Redesigning an antibody Fv against a DUF6953 family protein

The starting design was an antibody Fv that sat against a largely helical surface of a DUF6953 family protein from an unclassified Frigoribacterium. Nothing was measured in a laboratory: all structures and effects on binding were computed predictions.

Target sequence: MTTAQDIAHWLLEQIQDNGQRRTYQERIVRIIRNDFGEAWSYRNQNGNWAIDRTILREFGKLKSDHLIWDRSDQSWRIVTDDQLDLIRQREERSKERRAAIKVAGEARIAALTDTERAALQARKGEAAARRAKYRADRAVE

Starting design: VH: EVQLVESGGGLVKPGGSLKLSCAASGFRIRYSFMSWVRQTPEKRLEWVAMISGIKSDTYYPDSVKGRFTISRDNAKNTLYLQMSSLRSEDTAMYYCARLKPYARRYYWGQGTLVTVSA VL: DIQMTQSPASQSASLGESVTITCLASQTVNSEVAWYQQKPGKSPQLLIYAASKRADGVPSRFSGSGSGTKFSFKISSLQAEDFVSYYCQQSWRDTFTFGGGTKLEIK

Structure prediction before any mutation:
Amino acid sequence: MTTAQDIAHWLLEQIQDNGQRRTYQERIVRIIRNDFGEAWSYRNQNGNWAIDRTILREFGKLKSDHLIWDRSDQSWRIVTDDQLDLIRQREERSKERRAAIKVAGEARIAALTDTERAALQARKGEAAARRAKYRADRAVE
Amino acid sequence: EVQLVESGGGLVKPGGSLKLSCAASGFRIRYSFMSWVRQTPEKRLEWVAMISGIKSDTYYPDSVKGRFTISRDNAKNTLYLQMSSLRSEDTAMYYCARLKPYARRYYWGQGTLVTVSA
Amino acid sequence: DIQMTQSPASQSASLGESVTITCLASQTVNSEVAWYQQKPGKSPQLLIYAASKRADGVPSRFSGSGSGTKFSFKISSLQAEDFVSYYCQQSWRDTFTFGGGTKLEIK
């Protein structure tokens, strides 16, 4: 009887066979549906076929640091040590940039006069009211 | 990195039996669709046995059904072909083959020779 | 099972010429066709998979085309080492069936 752990090991082997070449999730899910059964897939929120969550949970237990998921094209690949280092450096730089933006934003708010702060809160309240009305209007339709 | 090494071939008389082995490395045979393919002296290629991955469903053509049995030992990562009631027309080079479904291609070993002759 | 009818069974050609080998499947196999080269004393070696994709390290003079039931394999600018045997193979249902082979001989 085929288990989610079995299919997770199979998935790891497909990725390892491709090595540094990309293994696309869309192609994998088609193979899983054909070879293991449609029950191992579901329609996600975007209407695309997705791999059953229990398979991905078991697969997560098998992955190494060198097995990289690329969210932009929904693929896996195996990377070299140098490539892994570059990926980690890019992630760290992105975290630093987001943190700097947050700190700068907080400093701007802290520097506001009382009048400016009141005006900002009024604009935030007006925007929230517009969003709530929009949602209420769409819910009646 | 992926290797398939066949062994166990030899000379056998008609009506005899022989067991072929295929040692696999670089992947887990338990999860793989595996096959035995033979090449006759006339250079014709014929599949003679298949075993699915985890389910281990087996398939044979009519020419060998009831005489050949494919099996595997997952602990040893080894595929087998038990041949019995051998005939002269079973003389061939026997290859072990692995299906790579994402790449949609088959990977072959180097073969082991079986000769059935009186 | 799906029958693969390969033609011609043999072909003579000269160095530098081009040849085309054909396989017909008895029912659709979409693009699940591979082409193998077999040199004397060796196992078959993959040249083309998925009907038209070259395996790694395969020279560009080898090409494949087709889908459904009719498949072609072409060797352009024949080299001396190309005068060996070639086989098509379908893999549509995880069983594989081979064409009868084509022996390419130098004129």

Binder residues carry the prefix H: for the heavy chain or L: for the light chain, and unprefixed residues belong to the target. Numbering runs sequentially along each chain.

The heavy chain made most of the contacts. In CDR-H1, H:Y31 lay against D6, H9 and E13, while H:I54 of CDR-H2 also met D6. In CDR-H3, H:R98 formed salt bridges with E13 and D17, and H:Y102 nestled among N18, T23, R27, I28 and I31. The light chain added a salt bridge from L:D56 to R21.

Design 1. Y was swapped to F at both positions H:31 and H:102. Besides the packing just described, H:Y102 had hydrogen-bonded to the backbone of Y24 and, through its own backbone, to R27. If tested, this design was expected to come out behind the start, which remained the working design. It could not be placed reliably on the target. Since phenylalanine lacks only tyrosine's hydroxyl, at least one of the two hydroxyls probably mattered.

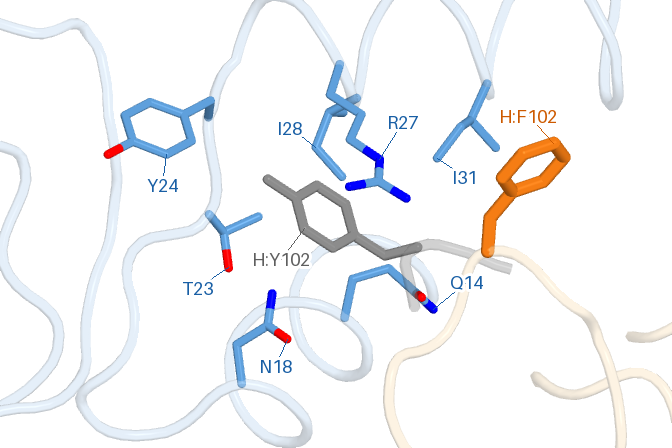
Y to F at position H:102, overlaid on the earlier pose, with the old side chain gray, the new one orange and target residues including Y24 and R27 blue. These views use one predicted model apiece and draw its polar contacts as dashes; the description keeps to bonds found in a majority of the models.

Design 2. The swaps were R to Y at position H:30, which had formed a salt bridge with D6, and G to T at position H:53, which had lacked a lasting contact. The predicted effect on binding was favorable, and this became the working design. H:Y30 lay against D6 and hydrogen-bonded to it, H:T53 met F36, and H:K55 gained a hydrogen bond to the backbone of D35. Together, these contacts may have outweighed the lost charge pair.

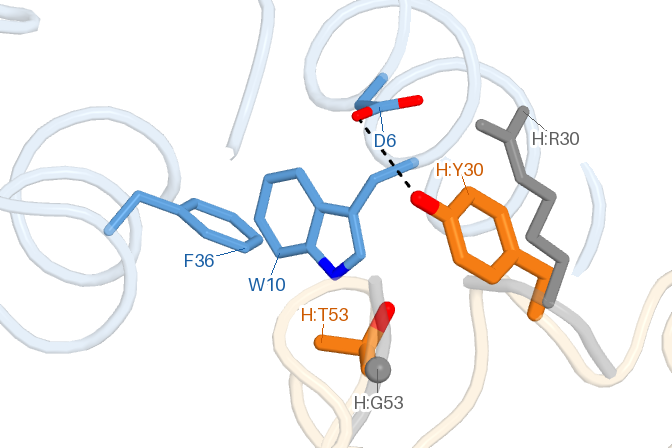
R to Y at position H:30 and G to T at position H:53, with D6, W10 and F36.

Design 3. This combined F to Y at position H:27, Y to R at position H:31 and K to R at position H:100. H:F27 had grazed E13, and H:Y31 had covered D6, H9, W10 and E13. H:K100, near the like charge of R21, had rested on D17 and hydrogen-bonded to its backbone. The design was predicted to be a far worse binder and was discarded. No dependable pose emerged. Arginine may have replaced the ring at H:31 poorly despite the nearby acids, but that swap was not isolated.

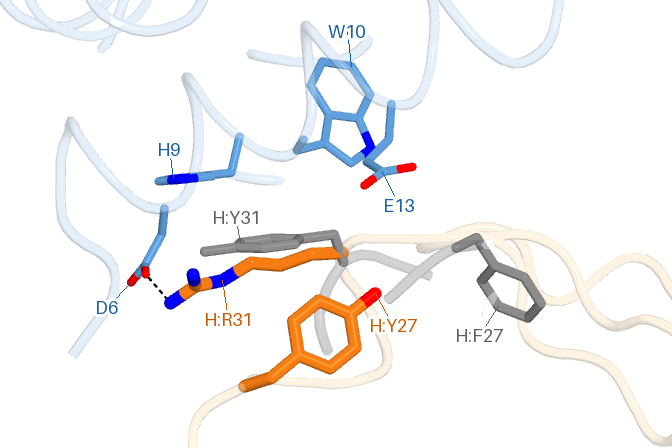
Y to R at position H:31 and F to Y at position H:27, with D6, H9, W10 and E13.

Design 4. Y to I at position H:31 replaced the ring lying along D6, H9, W10 and E13, and Y to M at position H:102 replaced the one beside I28 and I31. In a test, the design would be expected to fall far behind the working design, so neither swap was kept. Its position on the target was uncertain. Hydrophobic bulk apparently could not stand in for tyrosine at one or both sites.

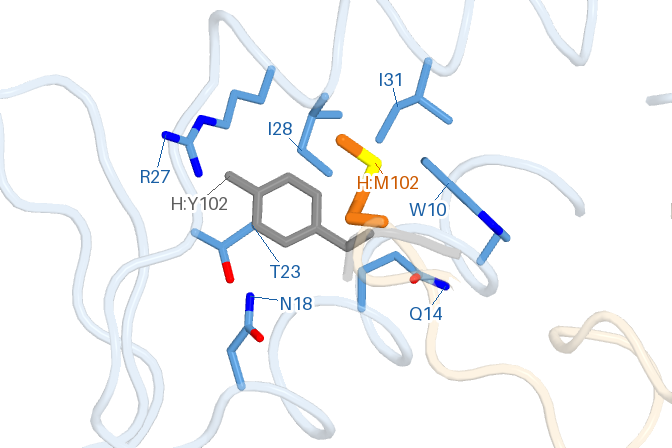
Y to M at position H:102, overlaid on the earlier pose near N18, R27, I28 and I31.

Design 5. I to L at position H:54 accompanied Y to T at framework position L:49. The isoleucine had fitted against T2, D6 and F36, while the tyrosine had only brushed R21. The computed effect was strongly unfavorable, and both swaps were dropped. No new contacts could be trusted. Leucine's different branching may have spoiled the fit, or the framework tyrosine may have supported neighboring loops.

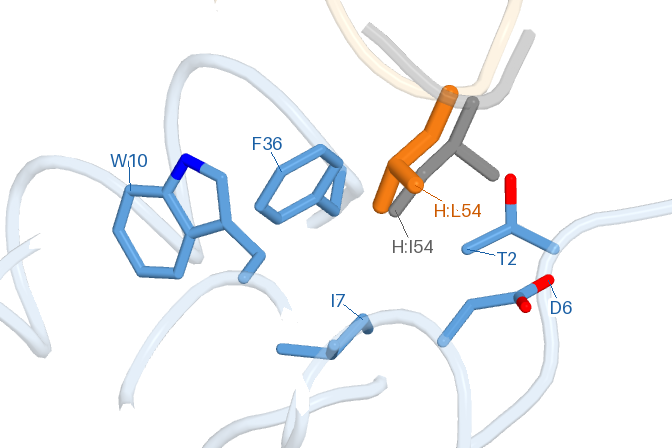
I to L at position H:54, with T2, D6, I7, W10 and F36.

Design 6. The swaps were Y to H at position H:30, K to L at position H:55 and K to R at position H:100. The old residues had hydrogen-bonded to D6, the D35 backbone and the D17 backbone, respectively. The prediction marked this as a much poorer binder, and the working design stood. Without a credible pose, contacts could not explain the loss.

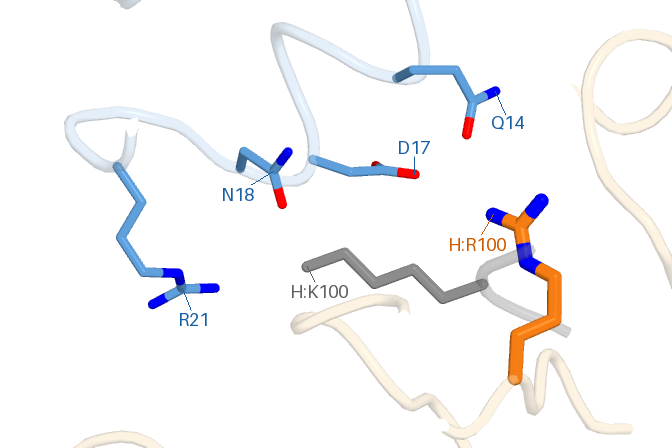
K to R at position H:100, overlaid on the earlier pose near Q14, D17, N18 and R21.

Design 7. T to S at position H:53 trimmed the side chain touching F36, and R to N at position H:98 replaced the salt-bridge partner of D17. If tested, the pair was expected to trail the working design, and it was set aside. H:S53 only skimmed W10 and F36, and H:N98 held no persistent contact. Elsewhere, H:K55 reached F36, H:R104 met R21 and H:Y102 hydrogen-bonded to D35, but H:Y102 stopped packing against R27 and H:R28 lost its bond to E13. The rearrangement probably failed to repay the missing methyl group and charge.

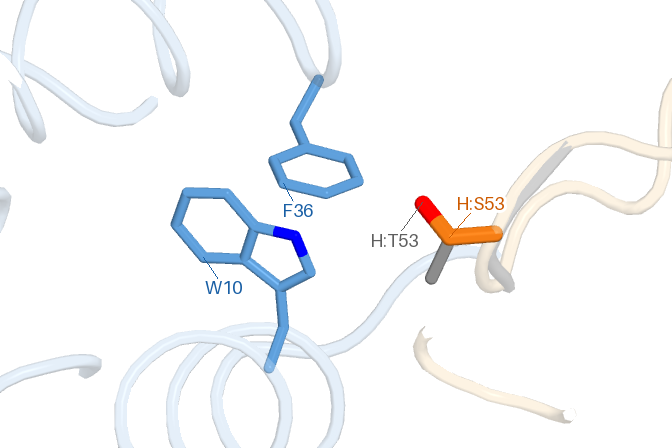
T to S at position H:53, with W10 and F36.

Design 8. I to M at position H:54 altered the residue against T2, D6 and F36, while R to Y at position H:98 altered the one paired with D17. The modelled effect was highly unfavorable, and neither swap was retained. The complex had no well-defined arrangement. As in design 7, removing a positive charge beside an acidic helix was a plausible cause, although the flexible methionine could also have contributed.

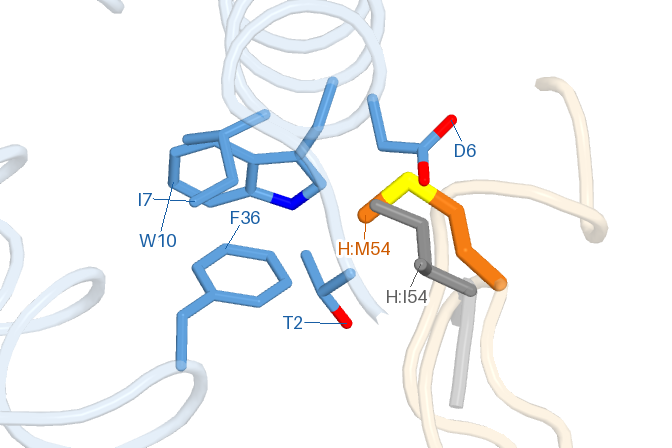
I to M at position H:54, with T2, D6, I7, W10 and F36.

Design 9. The swaps were R to N at position H:28, whose backbone had hydrogen-bonded to E13, and P to V at position H:101, which had lightly touched Q14. Predicted to be a better binder, this became the working design. H:N28 kept the bond to E13, as a backbone contact allows, and H:V101 settled against I31, although H:K55 lost its bond to D35. The new hydrophobic contact may have supplied the gain, but the swaps were not tried separately.

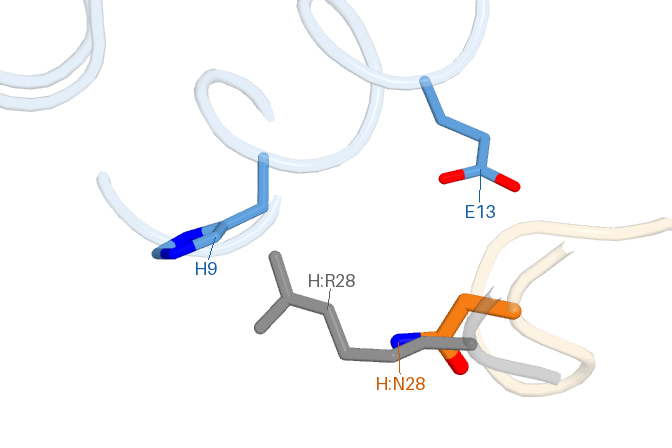
R to N at position H:28, with H9 and E13.

Design 10. Y to L at position H:102 was paired with F to Y at position L:96. H:Y102 had retained its original packing and its bonds to Y24 and R27, whereas L:F96 had made no regular contact. A test was expected to place this design behind the working design, and it was not kept. H:L102 lay among Q14, R27, I28 and I31 but made neither hydrogen bond, and L:Y96 stayed out of contact. H:T53 gained packing against W10, and H:R105 moved clear of R21. The lost hydrogen bonds probably cost more than these changes returned.

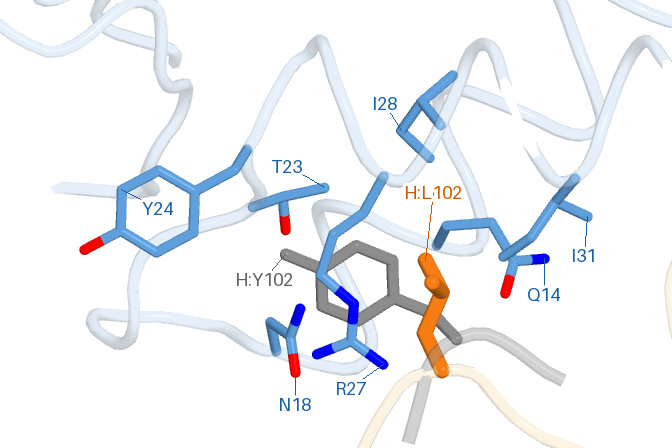
Y to L at position H:102, with Q14, Y24, R27, I28 and I31.

Design 11. This joined Y to L at position H:31, I to L at position H:54 and D to A at position L:56. H:Y31 had spanned D6, H9, W10 and E13, H:I54 had touched T2, D6 and F36, and L:D56 had paired with R21. The predicted effect was sharply unfavorable, and all three swaps were rejected. No binding geometry could be assigned with confidence. Disturbing two packing sites and a salt bridge at once was perhaps too much.

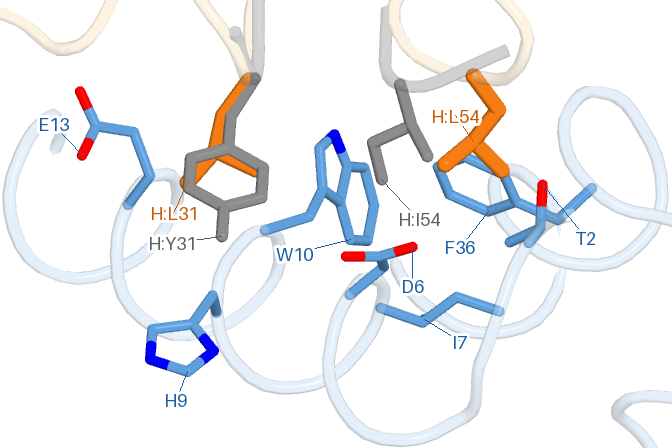
I to L at position H:54 and Y to L at position H:31, overlaid on the earlier pose near D6, W10, E13 and F36.

Design 12. Y to H at position H:102 changed the residue bonded to Y24 and R27, and R to L at position L:93 changed one with no sustained contact. The computation indicated a far worse binder, leaving the working design unchanged. The pose was unresolved. Histidine is aromatic and can form hydrogen bonds, but it may have been too short and polar for this site.

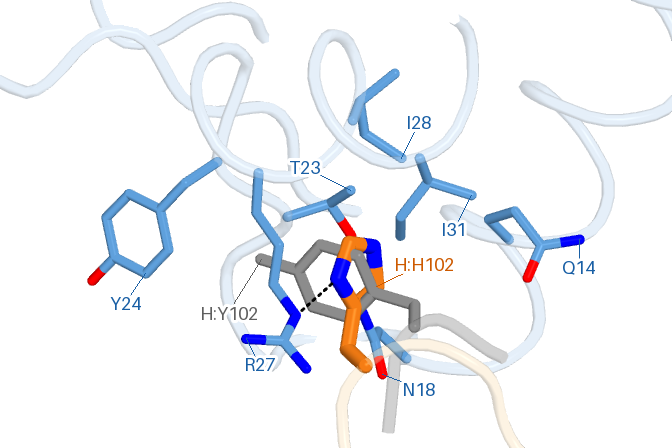
Y to H at position H:102, with N18, T23, Y24, R27, I28 and I31.

Design 13. The swaps were A to V at position H:103, which had just reached R27, and W to Y at position L:92, which had no stable target partner. If tested, the design was expected to come out ahead of the working design, which it replaced. H:V103 grazed N18, L:Y92 found no partner, and H:Y102 lost its packing against I31. These contacts did not account for the improvement.

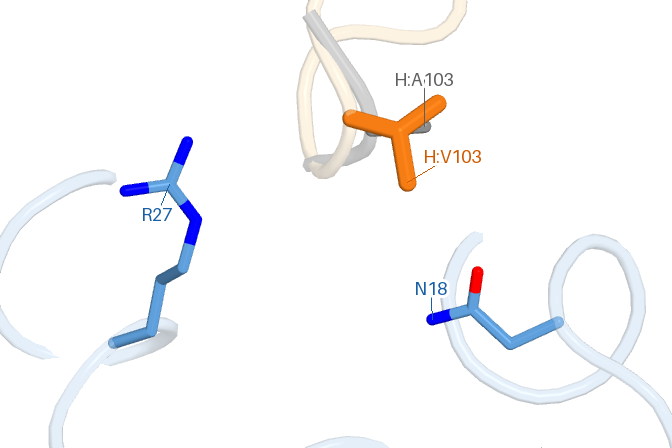
A to V at position H:103, with N18 and R27.

Design 14. K to R at position H:100 came with S to D at position L:91 and D to N at position L:94. The lysine had leaned on D17, and neither light-chain residue had consistently touched the target. The computed effect was favorable, and all three swaps were kept. H:R100 packed against D17, formed a salt bridge with it, and hydrogen-bonded to its backbone and to N18. L:N94 brushed N34 and D35, while L:D91 remained unengaged. Arginine's branched guanidinium group can serve several partners at once, which plausibly helped. Yet the same swap had appeared in designs 3 and 6, so any benefit apparently depended on the accompanying residues.

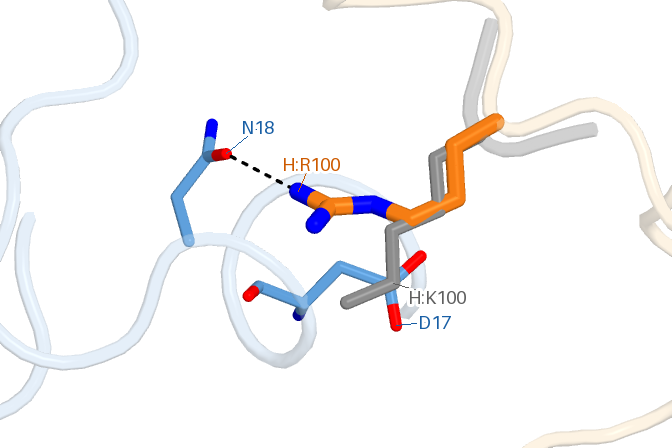
K to R at position H:100, with D17 and N18.

Design 14 was the best overall, carrying the swaps of designs 2, 9, 13 and 14. It had a confidently modelled interface and was predicted to bind far better than the start.

Final design: VH: EVQLVESGGGLVKPGGSLKLSCAASGFNIYYSFMSWVRQTPEKRLEWVAMISTIKSDTYYPDSVKGRFTISRDNAKNTLYLQMSSLRSEDTAMYYCARLRVYVRRYYWGQGTLVTVSA VL: DIQMTQSPASQSASLGESVTITCLASQTVNSEVAWYQQKPGKSPQLLIYAASKRADGVPSRFSGSGSGTKFSFKISSLQAEDFVSYYCQQDYRNTFTFGGGTKLEIK

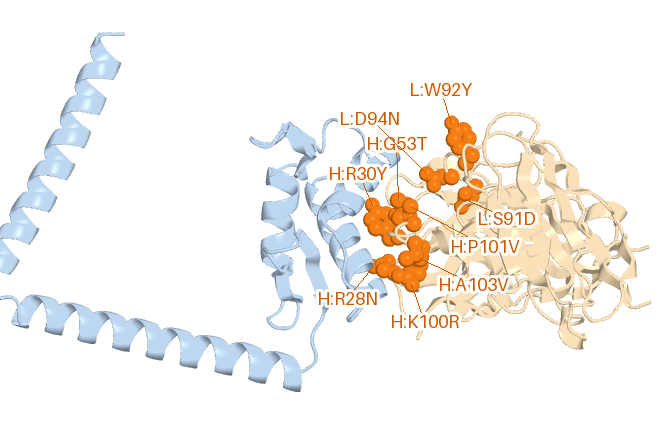
The final complex, with the target pale blue, the binder pale orange and side chains that differ from the start as orange spheres.

The predictions favored tyrosine at two sites: H:31, along D6, H9, W10 and E13, and H:102, where the ring packed among N18, T23, R27, I28 and I31 while the residue bonded to Y24 and R27. They also favored compact, beta-branched side chains at hydrophobic spots, with H:T53 and H:I54 against F36 and H:V101 against I31. Charged target residues were best met by opposite charges: H:R98 at E13 and D17, H:R100 at D17, and L:D56 at R21. Position H:28 bonded through its backbone and accepted either arginine or asparagine.

The predictions argued against replacing H:Y31, H:Y102, H:I54 or H:R98. Every design that did so was predicted to bind worse, even with close substitutes such as phenylalanine for tyrosine or leucine for isoleucine, although none of those swaps was examined alone.